Side-chain replacements in a nanobody against thioredoxin

The target is bacterial thioredoxin: MSDKIANLTNDTFKSTISSATPTLVDFWAPWCGPCKAIAPILEELATELDGKVKITKVNVDDNDAISAEYGIRAIPTMLLFKGGQLVEQFVGMQPKASLKEKLLAKI

The starting nanobody, numbered sequentially along its chain: QVQLQESGGGLVQAGGSLRLSCAASGRTSRIYATGWFRQAPGKEREFVTAINWDSGSTNYADSVKGRFTISRDNAKNTAYLQMNSLKPEDTAVYYCAGTASIYYGSEEYYGYWGQGTQVTVSS

Predicted starting complex, target first:
């Protein structure tokens, strides 16, 4: 578990994505191998992008309302928010360099 | 959560047919793909076939191509495995599995599992 990556719940989701700092939300589940393979990449990016992009996670098995609101049918899926507005979606595995470049282009 | 229940297993002679069903209940919107796996005595569980619930796309292990057909009925939350031209080598416990993962070609992608149903093919 990363100290820099917050686990969002139904109660904390909206306030977190409304922040002035762009927020990346990783939708995952504990049984999902590809979701877990992304975790080290997100930990590295959380450090490298500290202060520029906030990196967070939502466990879809525990927080169904969030997944339903944004139509998350498949995982891993990441959503990028700026000021509460959805601005980018990443579906499936993402290479670190590609993900970092895309995040920096949207901040 | 998602619950999966297989049915339709049994004893059949070589060359015969069986149809397995996998009924899903609970949070069935969590099912992006359904797969069938099988495990013969003393062997590792192996992939048989999978279907994408949204697109209907299918894939099959080489050992069952042309003999087995997977289908689904989204309205009934049920997937089916039609097994034709059965061989003694098809004898196994057959497991239905479900996943929300966008990847579903092998066992490690599946998070929801049924209890299994026995298929026995006699020579």
């Amino acid at each position: 578990m990363s100290d820099k990556i917050a686990n969002l719940t139904n109660d904390t989701f909206k306030s977190t994505i409304s922040s002035a700092t762009p927020t990346l939300v990783d939708f995952w589940a504990p049984w999902c191998g590809p979701c877990k393979a992304i975790a080290p990449i997100l930990e590295e990016l959380a450090t490298e992008l500290d202060g520029k992009v906030k990196i967070t996670k939502v466990n879809v098995d525990d927080n169904d309302a969030i997944s339903a609101e944004y139509g998350i049918r498949a995982i891993p899926t990441m959503l990028l928010f700026k000021g509460g507005q959805l601005v980018e979606q990443f579906v499936g595995m993402q290479p670190k360099a590609s993900l970092k470049e895309k995040l920096l282009a949207k901040i | 959560q998602v619950q999966l229940q297989e049915s339709g297993g049994g004893l059949v002679q070589a060359g015969g047919s069986l149809r397995l069903s996998c009924a899903a209940s609970g949070r069935t919107s969590r099912i992006y793909a359904t797969g069938w796996f099988r495990q013969a005595p003393g062997k590792e569980r192996e992939f048989v076939t999978a279907i994408n619930w949204d697109s209907g796309s299918t894939n099959y292990a080489d050992s069952v191509k042309g003999r087995f057909t997977i289908s689904r009925d989204n309205a009934k939350n049920t997937a089916y495995l039609q097994m034709n031209s059965l061989k003694p080598e098809d004898t196994a416990v057959y497991y239905c599995a479900g996943t929300a993962s966008i990847y579903y070609g092998s066992e490690e992608y599946y998070g929801y599992w049924g209890q299994g149903t026995q298929v026995t093919v006699s020579s």

All structures and binding effects described here are inferred by computation rather than observed.

Trial 1. In the binder's CDR3, A100 packs against target W31 and I75, and Y109 against P34. Is A100M+Y109D an upgrade or a downgrade for binding?

Prediction: An upgrade, and it becomes the parent, the design that subsequent replacements build on. M100 keeps its backbone hydrogen bond to target I75 and also reaches V60, I72, R73 and A74, while D109 only grazes the target. Methionine plausibly fills space that alanine leaves empty.

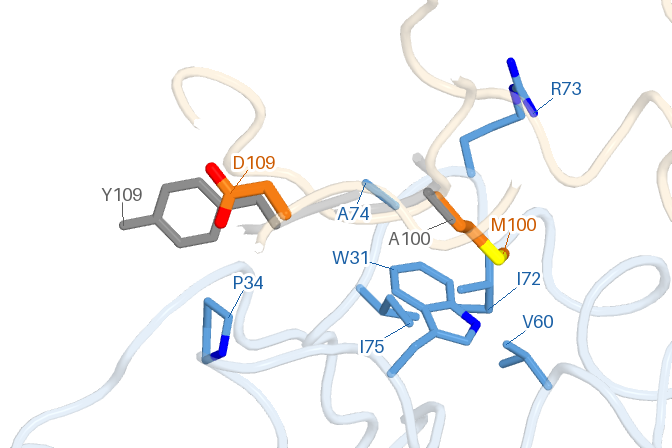
A100M+Y109D near target W31, P34 and I75, with old side chains gray, new ones orange and target residues blue. In every panel, a dashed line is a polar contact in that particular model; the text goes by what most predictions agree on, which may be fewer bonds.

Trial 2. Binder R30, in CDR1, forms salt bridges with target D61 and D64, while Y103, in CDR3, touches P34, G92 and M93. Does R30Y+Y103V impair binding?

Prediction: No, binding is about unchanged, and the parent stays. Y30 packs against target V60, D64 and S67 and hydrogen-bonds to S67, perhaps offsetting the lost salt bridges and V103's retreat to P34 alone.

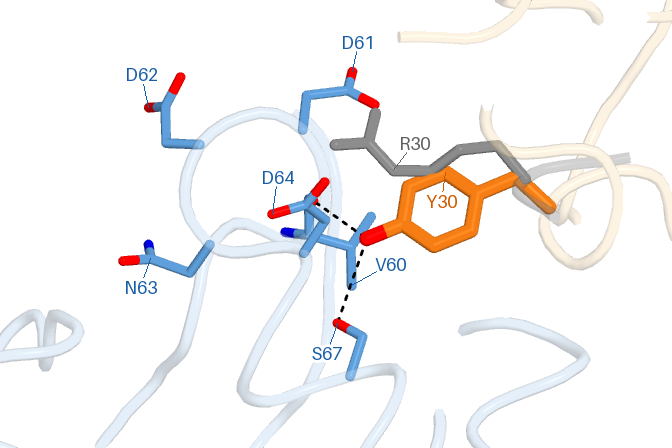
R30Y near target V60, D61, D64 and S67.

Trial 3. Binder W53, in CDR2, brushes target R73, while Y112, in CDR3, rests on W31 and hydrogen-bonds to D61. Would W53F+Y112I make the complex more or less stable?

Prediction: Much less stable. Neither new residue holds a steady contact. Losing the ring against target W31, with nothing taking its place, may be the main cost.

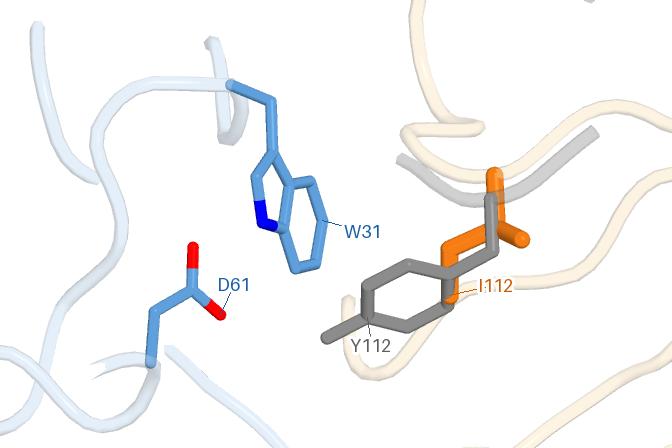
Y112I near target W31 and D61.

Trial 4. Binder S29 hydrogen-bonds through its backbone to target R73, and S101 lies against W31. Is S29R+S101R an upgrade or a downgrade?

Prediction: A large downgrade. No reliable binding pose emerges, so explanations are tentative: arginine may be crowded at binder position 101, or repelled by target R73 at position 29.

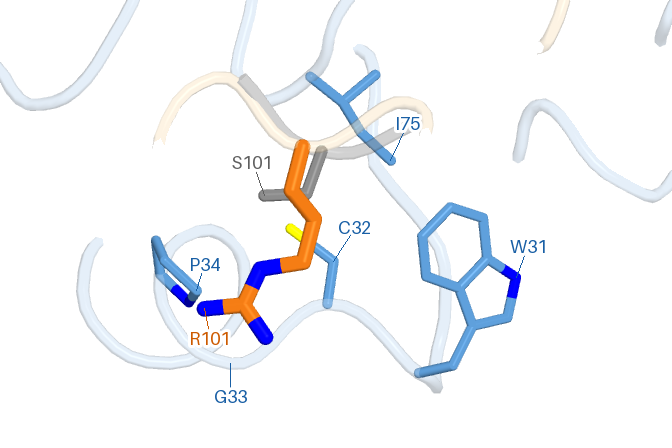
S101R near target W31, P34 and I75.

Trial 5. Binder S101 and Y112 both touch target W31, and Y112 also bonds to D61. Does S101W+Y112W impair binding?

Prediction: Yes, severely. The nanobody's placement becomes uncertain. Two bulky tryptophans may not fit around target W31.

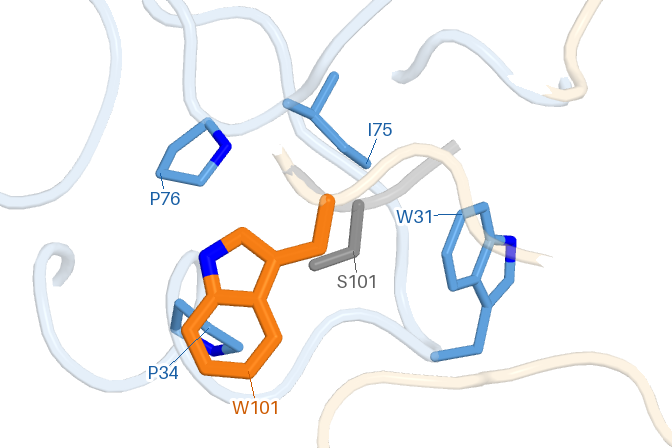
S101W near target W31, P34 and I75.

Trial 6. Binder S29 and D54 engage target R73, by a backbone hydrogen bond and a salt bridge respectively, while R30 pairs with D61 and D64. Would S29T+R30S+D54Q make the complex more or less stable?

Prediction: Less stable. T29 and S30 make no lasting contact, Q54 only skims target R73, and binder I31 loses its backbone bond to R73. Removing charge pairs without adding packing at those positions probably loosens the grip.

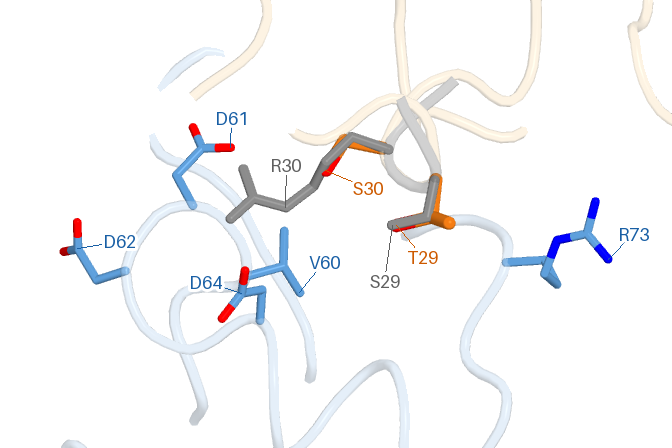
R30S+S29T near target D61, D64 and R73.

Trial 7. Binder Y32 packs against target R73 and A74, while G111 hardly meets W31. Is Y32V+G111M an upgrade or a downgrade?

Prediction: A downgrade. M111 packs against target W31, but binder Y112 lets go of W31 and D61. V32 touches only A74, suggesting that valine is too short to cover R73 as a ring does.

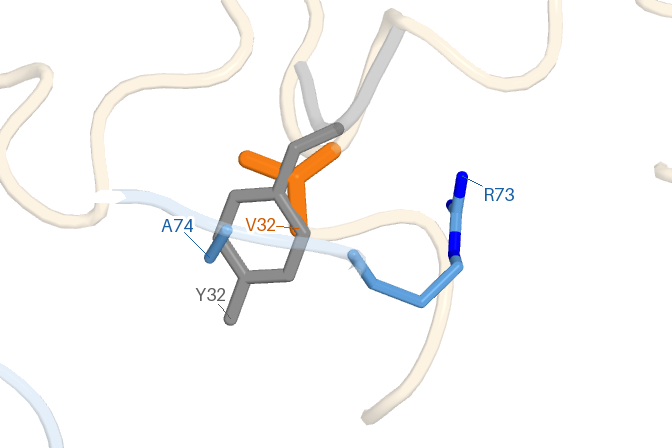
Y32V near target R73 and A74.

Trial 8. Binder R27, in CDR1, forms a salt bridge with target D64, and G111 is just within reach of W31. Does R27K+G111Y impair binding?

Prediction: No, binding improves, and this becomes the parent. K27 preserves the salt bridge, Y111 takes over from binder Y112 against target W31, and binder I102 gains packing with I75 and V91. The new ring plausibly suits tryptophan's flat face well enough to outweigh Y112's lost hydrogen bond.

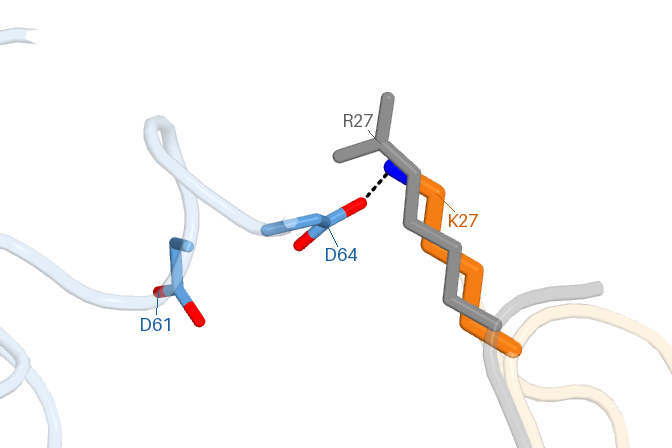
R27K near target D61 and D64.

Trial 9. The backbone of binder S29 bonds to target R73, and Y32 lies against R73 and A74. Would S29E+Y32R make the complex more or less stable?

Prediction: Far less stable, with no dependable pose. R32 may be repelled by target R73, and E29 by the acidic D64.

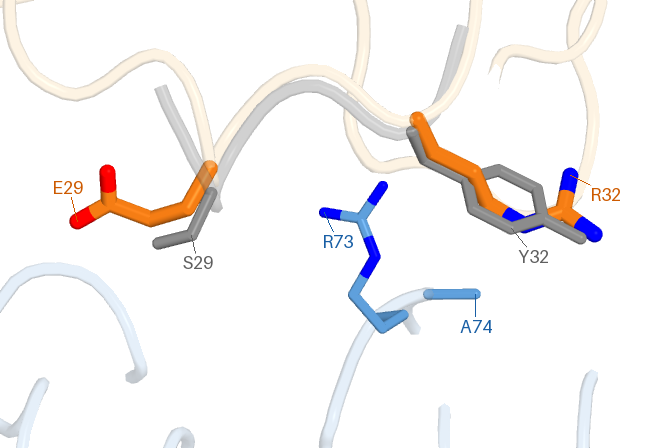
Y32R+S29E near target R73 and A74.

Trial 10. Binder I31 makes a backbone bond to target R73, D54 pairs with R73's charge, and Y111 rests on target W31. Is I31W+D54Q+Y111L an upgrade or a downgrade?

Prediction: A large downgrade. The complex has no well-defined arrangement. Extra bulk near target R73, a lost charge partner and the missing ring at binder position 111 could each contribute.

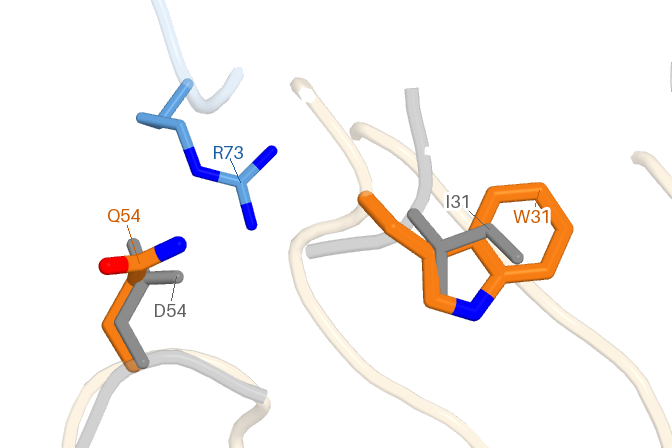
I31W+D54Q near target R73, with the variant overlaid on the parent's pose.

Trial 11. Binder S29 bonds to target R73, while I102 packs against A74, I75 and V91 and pairs its backbone with I75. Does S29R+I102G impair binding?

Prediction: Yes, greatly, and no convincing pose remains. Glycine removes a hydrophobic side chain and may loosen the backbone pairing, though arginine at position 29 is again a suspect.

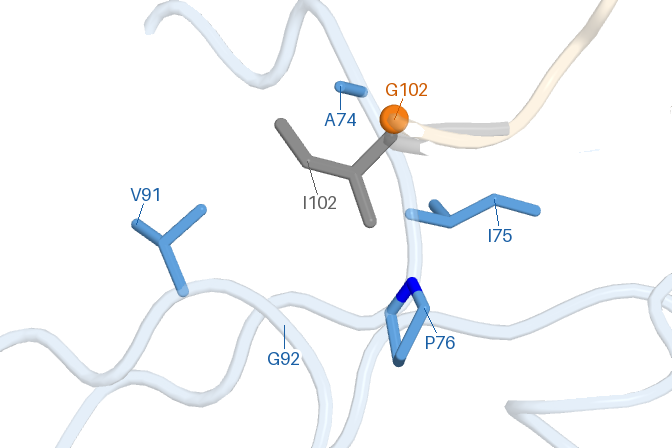
I102G near target A74, I75 and V91, with the variant overlaid on the parent's pose.

Trial 12. In CDR1, binder S29 and Y32 meet target R73, while R30 bonds to V60's backbone and pairs with D61 and D64. Would S29W+R30K+Y32F make the complex more or less stable?

Prediction: More stable, and this becomes the parent. W29 keeps the backbone bond and adds packing against target D64. K30 retains the salt bridges, though not the V60 bond, and F32 still covers R73 and A74. Tryptophan's added surface is a plausible source of the gain.

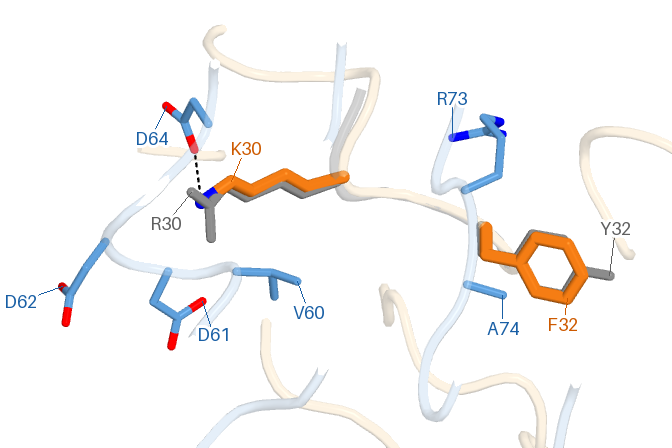
R30K+Y32F near target D61, D64, R73 and A74.

Trial 13. Binder T99 grazes target W31, Y111 packs against it, and Y103 spans P34, G92 and M93. Is T99S+Y103M+Y111D an upgrade or a downgrade?

Prediction: A large downgrade, without a trustworthy pose. Two aromatic contacts are removed together, and a charged aspartate probably suits the face of target W31 poorly.

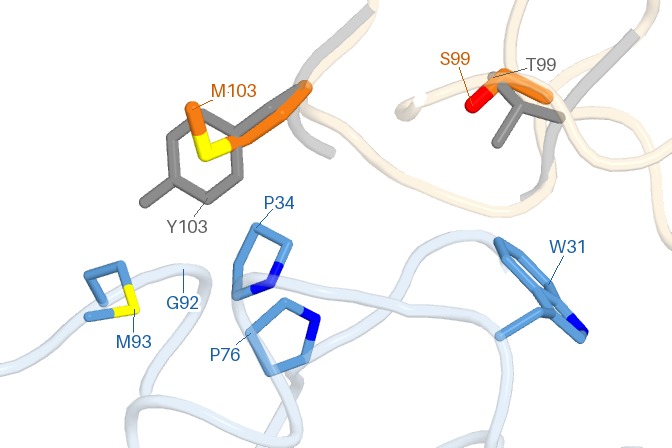
Y103M+T99S near target W31, P34 and M93, with the variant overlaid on the parent's pose.

Trial 14. Binder F32 covers target R73 and A74, while T99 lightly touches W31 and Y111 rests against it. Does F32Y+T99V+Y111H impair binding?

Prediction: Yes, binding is weaker. Y32 keeps the same partners, V99 and H111 both pack against target W31, and H111 hydrogen-bonds to it. However, binder K30 loses its salt bridge to D61 and M100 its packing with I75, which may outweigh those additions.

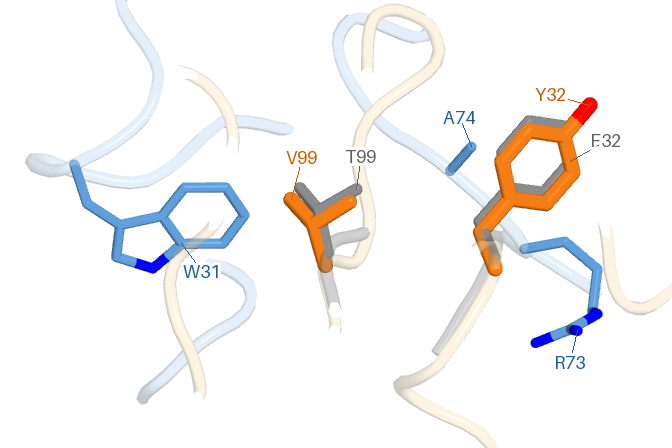
F32Y+T99V near target W31, R73 and A74.

Trial 15. Binder S101 skims target W31 and I75, I102 packs against A74, I75 and V91, and Y103 bonds to M93's backbone. Would S101N+I102W+Y103M make the complex more or less stable?

Prediction: Much less stable. N101 and M103 touch only target P34. W102 keeps the backbone pairing but packs against V91 and G92, leaving A74 and I75. The loop seems to lose its close fit.

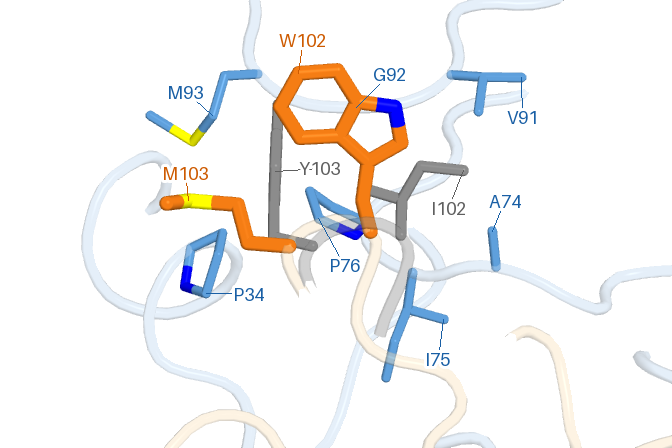
I102W+Y103M near target P34, I75, V91 and M93.

Trial 16. Binder I31 bonds through its backbone to target R73, and Y111 lies on target W31. Is I31F+Y111R an upgrade or a downgrade?

Prediction: A large downgrade, with the binding pose unresolved. Phenylalanine may crowd CDR1, or arginine may be a poor substitute for the ring against target W31.

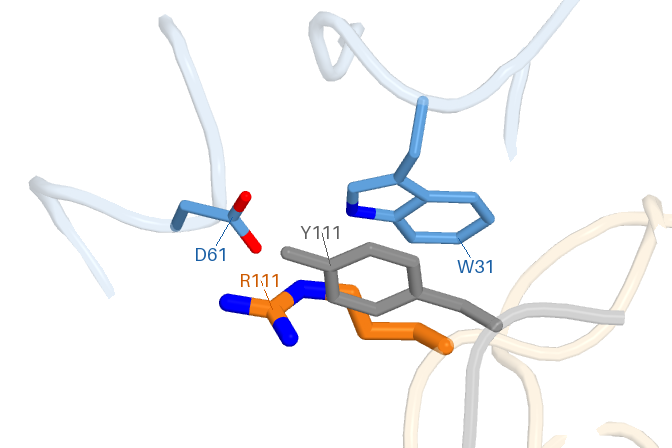
Y111R near target W31 and D61.

Trial 17. Binder I31 makes a backbone bond to target R73, while Y103 touches P34, G92 and M93 and hydrogen-bonds to M93. Does I31V+Y103W impair binding?

Prediction: Yes, binding is impaired. V31 keeps its bond. W103 packs against target G33, P34 and M93 but makes no hydrogen bond, and binder I102 shifts from A74 and V91 toward P34, P76 and G92. The larger ring may displace the loop.

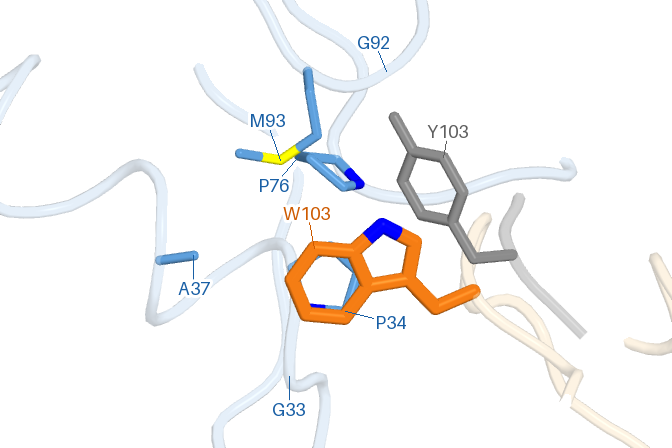
Y103W near target G33, P34 and M93.

Trial 18. Binder M100 sits among target W31, V60, I72, R73 and I75, and Y111 rests on W31. Would M100W+Y111V make the complex more or less stable?

Prediction: Less stable. W100 adds contacts with target S67 and A74 and bonds to R73's backbone, and V111 still touches W31. Yet binder K30, F32 and I102 lose contacts with D61, R73 and I75 respectively, suggesting that tryptophan gains at its neighbors' expense.

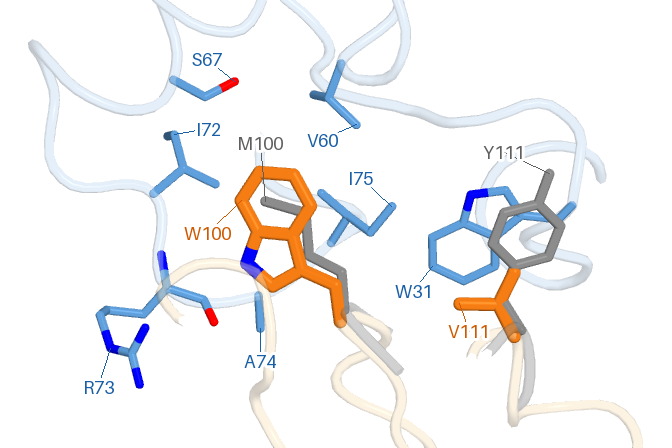
M100W+Y111V near target W31, V60, R73 and I75.

The best design comes from trial 12, carries R27K+S29W+R30K+Y32F+A100M+Y109D+G111Y, and is predicted to bind far better than the start: QVQLQESGGGLVQAGGSLRLSCAASGKTWKIFATGWFRQAPGKEREFVTAINWDSGSTNYADSVKGRFTISRDNAKNTAYLQMNSLKPEDTAVYYCAGTMSIYYGSEEDYYYWGQGTQVTVSS

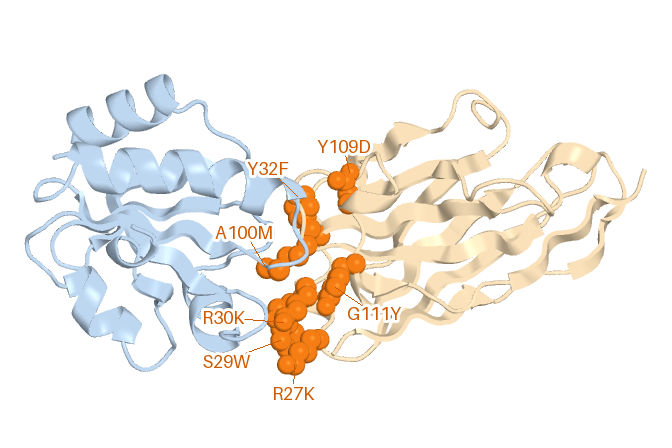
The final complex, with the target pale blue, the binder pale orange and side chains that differ from the start as orange spheres.

What does thioredoxin want from a binder? Every trial combines replacements, so individual preferences remain inferences. In CDR3, the predictions favor methionine at 100 and isoleucine at 102, both packing against the target and pairing their backbones with its I75, with a small serine between them. They favor tyrosine at 103 against target P34, G92 and M93, and at 111 against W31.

In CDR1 and CDR2, they favor lysines at 27 and 30 facing the target's acidic D61 and D64, although tyrosine at 30 is tolerated in one combination. Around target R73, they favor backbone bonds from tryptophan at 29 and isoleucine at 31, an aromatic ring at 32 and aspartate at 54.

The predictions argue against charged residues at binder positions 29, 32 and 111, aromatic bulk at 31, enlarging 101, and glycine or tryptophan at 102. Added contacts appear most useful when the neighboring residues keep their hold.